Engineer: How does a nanobody grip a surface that mixes hydrophobic side chains, exposed backbone and an acidic loop? That is the problem at this site on L-rhamnose mutarotase from an unclassified Microbacterium.

The target: MSTVVEGYRTRLRHGAAERYARTHARIPEHLHAALTRCGLVRWRIWVDGETVFHVIETRDGRERMVERMSALPQVDPAWDAAIAALVDDDPDGSAPLPLVWDSILG

The starting nanobody, numbered sequentially along its chain: QVQLVESGGGLVQAGDSLRLSCAASGRTTNVAKLGWFRQAPGKERERVASILWNSDSTDYADSVKGRFTISRDNAKRTLYLQMNTLKPEDTAVYYCAAHGIVGATYWGQGTQVTVSS

Backbone model:
Amino acid sequence: MSTVVEGYRTRLRHGAAERYARTHARIPEHLHAALTRCGLVRWRIWVDGETVFHVIETRDGRERMVERMSALPQVDPAWDAAIAALVDDDPDGSAPLPLVWDSILG
Amino acid sequence: QVQLVESGGGLVQAGDSLRLSCAASGRTTNVAKLGWFRQAPGKERERVASILWNSDSTDYADSVKGRFTISRDNAKRTLYLQMNTLKPEDTAVYYCAAHGIVGATYWGQGTQVTVSS
């Protein structure tokens, strides 16, 4: 069964990039384990100034992974709060970026 | 997972006050941050104010500091924006937003605020 790969762009508050990177330098093991159980295969994050690019591979889509995570007791409230303090939510960034080319699929 | 419905917008005069409300339903226990955003015609959406769910930490755009106050009532699952000393440049559609877990974000449909001279 093939996986689903989706790209996202999110934004950081002014001056938050260094702290965002430091926060992700060591993601709690219990959080990573929960994400994996809920469908995560690989999540890579790039930061360019205040713009964050995500490439997220899941078994059946990020939306499904989020649904499963949401059905659990909150796994790491402190982590969620720390990230929320650094991001600058953007309604345009809540949807996946359109895929325009795939070298394998065309 | 989380539904947000704004209310309290309207047409007012410069110098007036308005209070916006945002009723939240669904799995609100997974919300880490709540906020108000606005979008004026022909402009990009901007953050107005935000508040972390589990602390007193608030943040405001410079243009509204001292005039607007964000607050929440967790028992009622309601977010508020008290807007004092309104100016014509505050005219916009105001949106409630929630930042959940794993980067999930939820948005209301918006409420119009119009401030005339």
């Amino acid at each position: 069964m093939s996986t689903v790969v989706e790209g996202y762009r999110t934004r950081l508050r002014h001056g938050a990039a260094e702290r965002y990177a430091r926060t992700h330098a060591r993601i709690p093991e219990h959080l990573h384990a929960a994400l994996t159980r809920c469908g995560l295969v690989r999540w890579r994050i790039w930061v360019d100034g205040e713009t964050v690019f995500h490439v997220i591979e899941t078994r059946d889509g990020r939306e499904r992974m989020v649904e499963r995570m949401s059905a659990l007791p909150q796994v790491d409230p402190a982590w969620d709060a720390a990230i929320a303090a650094l991001v600058d939510d953007d309604p345009d960034g809540s949807a996946p970026l359109p895929l325009v080319w795939d070298s394998i699929l065309g | 997972q989380v539904q947000l419905v704004e209310s309290g917008g309207g047409l007012v005069q410069a110098g007036d006050s308005l209070r916006l409300s945002c009723a939240a339903s669904g799995r609100t226990t997974n919300v880490a941050k709540l906020g108000w955003f606005r979008q004026a015609p022909g402009k990009e959406r901007e953050r107005v104010a935000s508040i972390l769910w589990n602390s007193d930490s608030t943040d405001y755009a410079d243009s509204v500091k001292g005039r607007f106050t964000i607050s929440r009532d967790n028992a009622k699952r309601t977010l508020y924006l008290q807007m004092n000393t309104l100016k014509p440049e505050d005219t916009a559609v105001y949106y409630c937003a929630a930042h959940g877990i794993v980067g999930a974000t939820y948005w209301g449909q918006g409420t119009q605020v119009t401030v005339s001279s």

Analyst: Every structure here is computer-generated, and the effects on binding are predicted from those structures rather than measured. Each variant is compared with the reference, the best design so far.

Engineer: Good or bad for binding: L to I at position 52 with S to E at position 57? In CDR2, L52 rests on target A85, and S57 has no steady partner.

Analyst: Good, by prediction, so this becomes the reference. I52 covers target A84 as well as A85, while E57 stays free. The branched isoleucine may fit those alanines better, but neither substitution is tested alone.

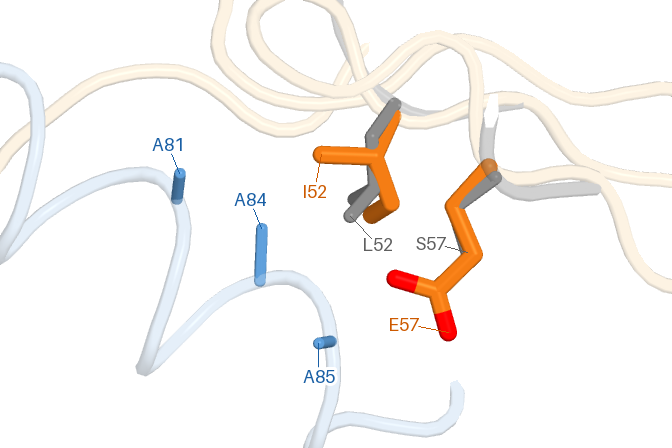
L to I at position 52 and S to E at position 57, with old side chains gray, new ones orange, and target A81, A84 and A85 blue. In every panel, a dashed line is a polar contact in that particular model; the description keeps to bonds found in a majority of the models.

Engineer: Is T to H at position 105 with Y to F at position 106 a predicted improvement? In CDR3, T105 lies against target D89, and Y106 grazes target V66.

Analyst: No, a large step backward. H105 only brushes target S94, F106 has no steady contact, and binder H99 loses its hydrogen bond to target D89. A looser hold on the acidic loop may be responsible.

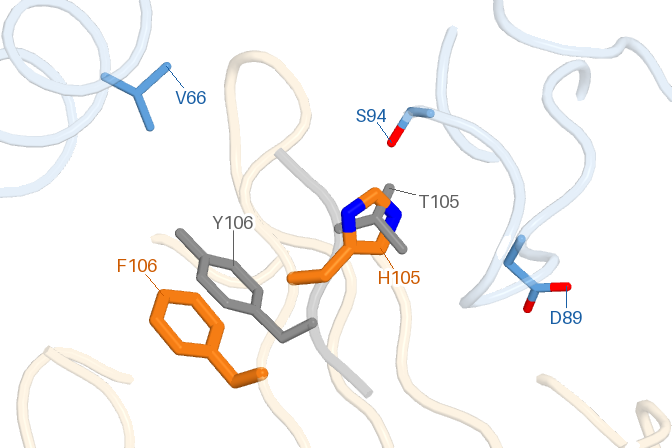
T to H at position 105 and Y to F at position 106, with target V66, D89 and S94.

Engineer: Is V to L at position 102 neutral? This CDR3 valine nestles among target L35, W43, V66 and M69, its backbone hydrogen-bonded to target R62.

Analyst: No, it's predicted to be detrimental. Leucine keeps those contacts, but binder G103 loses its backbone bond to R62. The longer side chain may displace the loop.

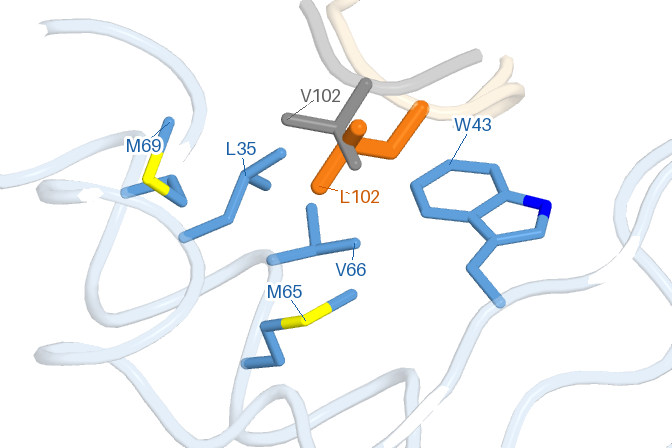
V to L at position 102, with target L35, W43, M65, V66 and M69.

Engineer: Would R to S at position 27, V to M at position 102 and T to N at position 105 alter binding? CDR1's R27 leans on target S70 and bonds to its backbone, V102 fills the hydrophobic patch, and T105 meets target D89.

Analyst: Yes, predicted binding is weaker. S27 keeps only the hydrogen bond, M102 retains valine's partners, and N105 trades D89 for the backbone of target P91. Lost packing may matter, though the substitutions can't be separated.

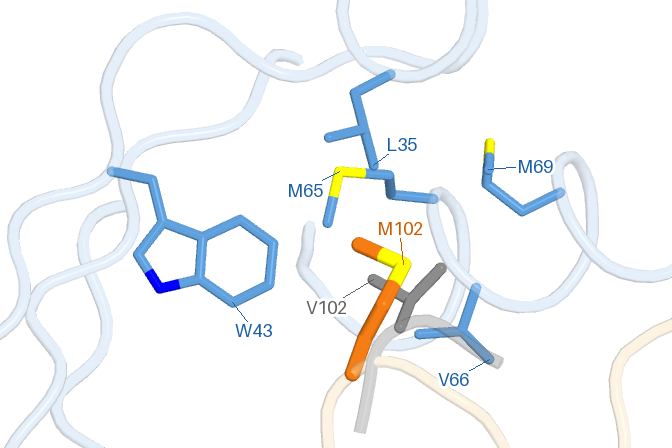
V to M at position 102, with target L35, W43, M65, V66 and M69.

Engineer: Good or bad: V to M at position 102 with T to I at position 105, again replacing contacts with the target's hydrophobic patch and D89?

Analyst: Bad, as modelled. M102 adds target M65, but I105 leaves D89 and only skims target D90 and P91. Extra hydrophobic bulk apparently doesn't compensate.

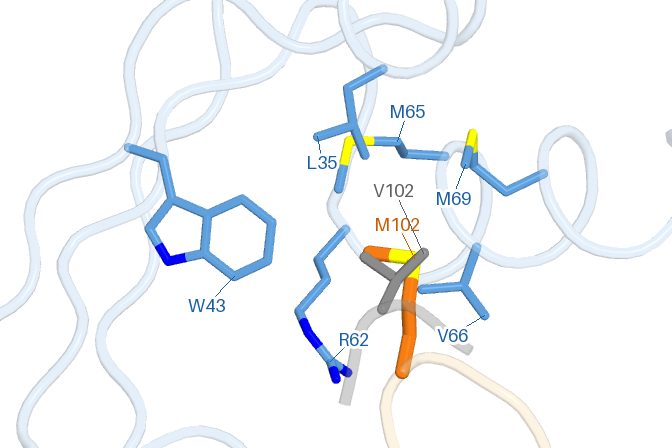
V to M at position 102, with target L35, W43, R62, M65, V66 and M69.

Engineer: Is I to L at position 101 expected to improve on the reference? This CDR3 isoleucine touches target M69, S70 and D80.

Analyst: No, it's a big setback. Leucine retains only M69, and binder H99 and V102 lose some packing too. The two side chains are isomers, so shape is the likely issue.

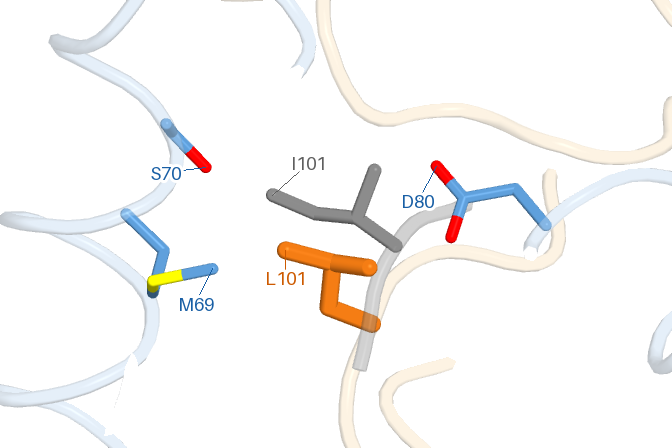
I to L at position 101, with target M69, S70 and D80.

Engineer: Is it neutral to combine R to N at position 27, N to R at position 30 and D to Y at position 59? R27 and N30 bond to target S70's backbone, and CDR2's D59 forms a salt bridge with target R13.

Analyst: No, it's predicted to be very detrimental. The binder can't be placed reliably, so there are no new contacts to explain why.

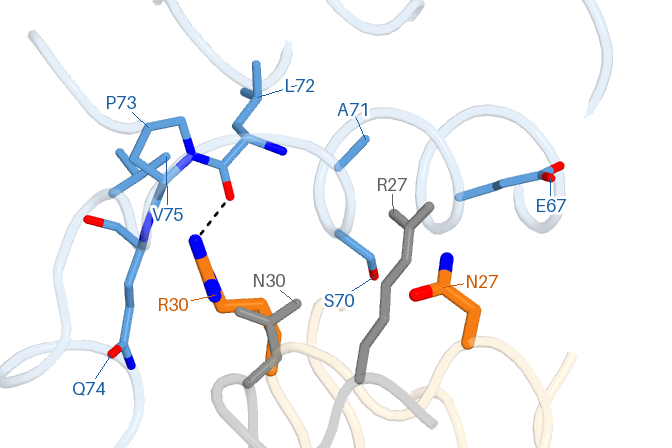
N to R at position 30 and R to N at position 27, with target E67 and S70 through V75.

Engineer: Would V to I at position 31 make a difference? This CDR1 valine has no steady target contact.

Analyst: No, essentially none is predicted. Isoleucine finds no partner either, which probably explains it. The reference stays.

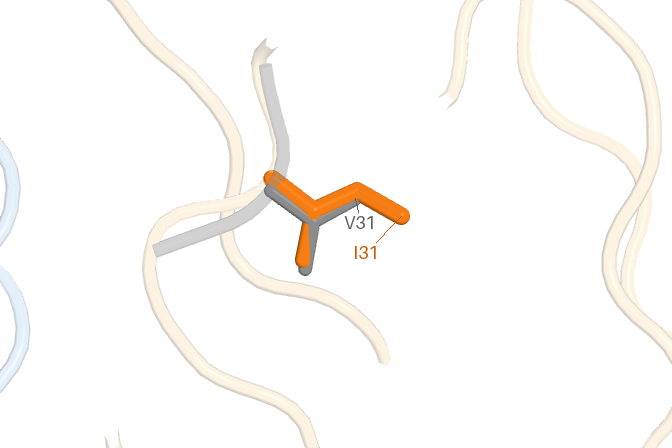
V to I at position 31, with no target residue close enough to draw.

Engineer: Good or bad: R to L at position 27 alone, replacing the arginine on target S70?

Analyst: Very bad, by prediction. Leucine makes no lasting contact, and binder I101 lets go of target D80. Arginine's reach and polar tip seem to suit this spot.

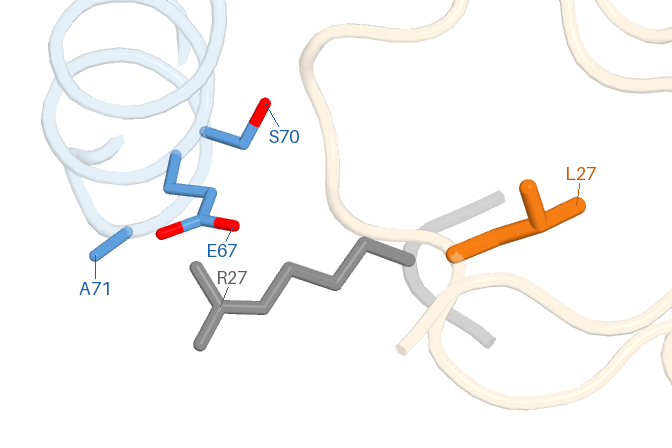
R to L at position 27, with target E67, S70 and A71.

Engineer: Do A to R at position 32, I to L at position 52 and G to F at position 100 improve predicted binding? CDR1's A32 touches target D80, I52 covers target A84 and A85, and CDR3's G100 has no steady partner.

Analyst: No, they set it far back. R32 gains a salt bridge with D80, L52 keeps both alanines, and F100 reaches target V66. But the binder shifts, and its R27 and N30 lose their bonds to target S70, perhaps because of the added bulk.

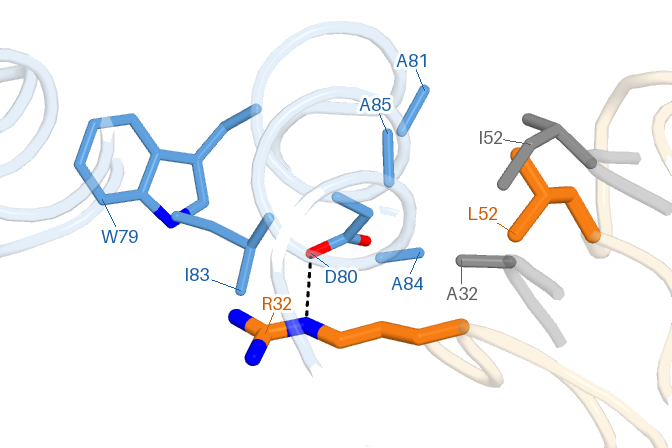
A to R at position 32 and I to L at position 52, with target D80, I83, A84 and A85.

Engineer: Are T to S at position 29, N to T at position 30 and A to I at position 32 neutral together? These CDR1 residues respectively graze target Q74, bond to target S70 and touch target D80.

Analyst: No, they're predicted to be beneficial, giving a new reference. In a shifted pose, S29 bonds to the backbone of target S70 and L72, T30 rests on target M69 and S70, and I32 spans target D80 and A84. Together they appear to fit the helices better, although binder R27 loses its hydrogen bond.

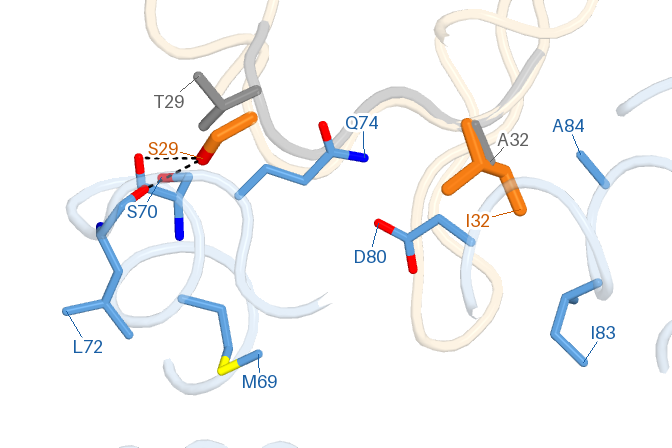
T to S at position 29 and A to I at position 32, the old binder overlaid on the new pose, with target S70, L72, Q74, D80 and A84.

Engineer: Would R to L at position 27 change binding now that the arginine simply lies against target S70 and A71?

Analyst: Yes, modelled binding is much weaker. Leucine again finds no steady partner, and binder S29 loses its bond to S70. That suggests arginine's value goes beyond its own hydrogen bond.

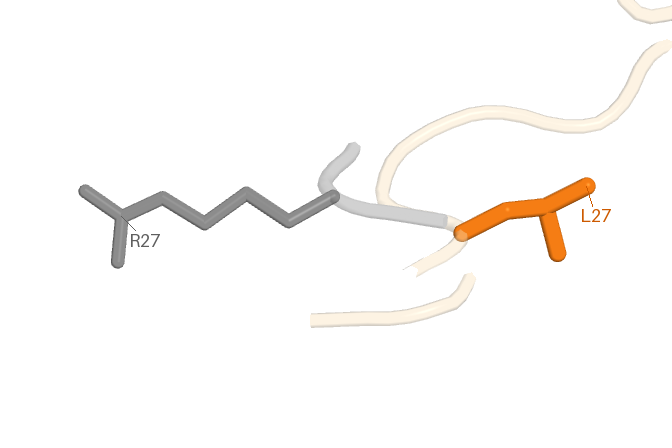
R to L at position 27, the old binder overlaid on the new pose, with no target residue near enough to draw.

Engineer: Good or bad: T to R at position 30 with K to I at position 33? T30 touches target M69 and S70. K33 bonds to the backbone of target A84 and V87 and pairs with target D89.

Analyst: Very bad, as computed, with no trustworthy pose. Isoleucine can't replace lysine's polar bonds, but both unplaceable variants so far carry R30, so either substitution could be responsible.

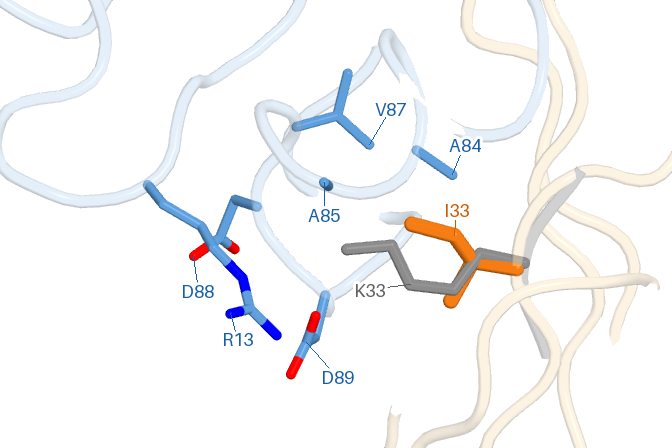
K to I at position 33, the variant overlaid on the earlier pose, with target R13, A84, V87 and D89.

Engineer: Is an improvement predicted for S to D at position 29, S to Q at position 50 and D to N at position 59? S29 bonds to target backbone, CDR2's S50 bonds to target D89, and D59 sits near that same negative charge.

Analyst: No, a large step backward. The binder moves, Q50 keeps the D89 bond, N59 brushes target R13, and D29 loses contact. Charged aspartate can't donate hydrogen bonds as serine does, which may contribute.

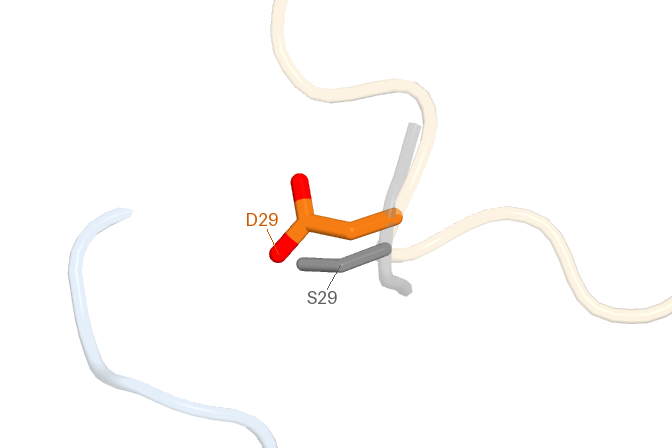
S to D at position 29, the old binder overlaid on the new pose, with no target residue in drawing range.

Engineer: Is W to R at position 53 neutral? This CDR2 tryptophan has no steady target contact.

Analyst: No, it's predicted to be beneficial, and becomes the reference. R53 just grazes target Q74, while binder H99 gains packing against target D89 and binder K33 loses it. These contacts don't clearly explain the gain.

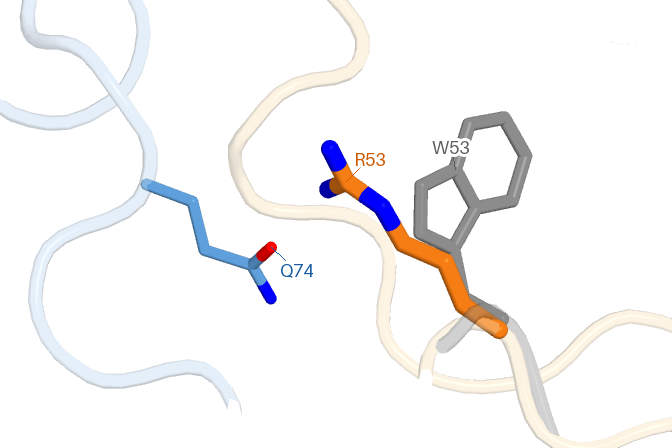
W to R at position 53, with target Q74.

Engineer: Would S to D at position 50 with G to N at position 103 alter binding? S50 bonds to target D89, and CDR3's G103 lightly touches target Y8, T10, R62 and S94.

Analyst: Yes, it's expected to weaken. D50 forms a salt bridge with target R13 and N103's backbone bonds to R62, but the pose moves and binder S29 loses its bonds to target backbone. Those losses plausibly outweigh the gains.

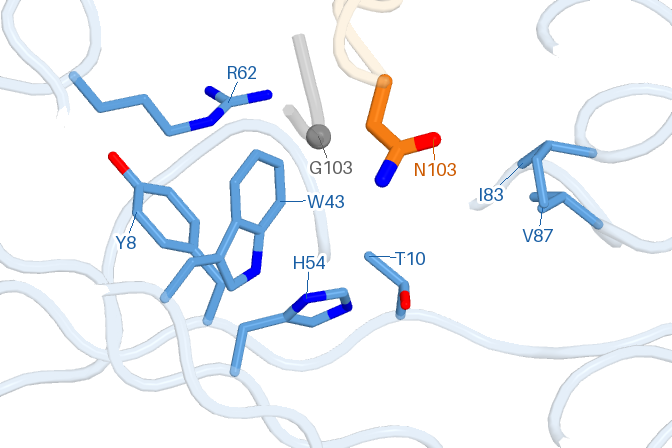
G to N at position 103, with target Y8, T10, W43 and R62.

Engineer: Which design is best overall?

Analyst: The one carrying S29, T30, I32, I52, R53 and E57. It is predicted to bind far better than the start, with a confidently modelled interface.

Its sequence: QVQLVESGGGLVQAGDSLRLSCAASGRTSTVIKLGWFRQAPGKERERVASIIRNSDETDYADSVKGRFTISRDNAKRTLYLQMNTLKPEDTAVYYCAAHGIVGATYWGQGTQVTVSS

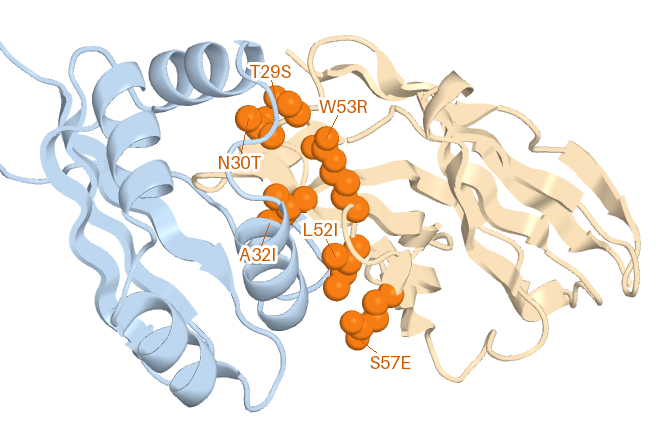
The final complex, target pale blue and binder pale orange, with side chains that differ from the start as orange spheres.

Engineer: What does this target want from a binder?

Analyst: Around target S70, the predictions favor binder R27 with small hydroxyl side chains at 29 and 30. Along the helices and hydrophobic patch, they favor residues branched close to the backbone: binder I32, I52, I101 and V102. The support for positions 29, 30, 32 and 52 comes only from combined substitutions.

At the acidic loop, they favor keeping positive charges and hydrogen-bond donors. Binder K33, R47, S50 and H99 surround target D89, binder R45 pairs with target D90 and D92, and binder F37, T105 and W107 cover target P91. Arginine is also favored at binder position 53, for unclear reasons.

They disfavor leucine at binder positions 27, 101 and 102, and every combination tried with arginine at 30 or a replacement for T105. They also suggest avoiding substitutions that gain a salt bridge while disturbing CDR1's hold on the target backbone.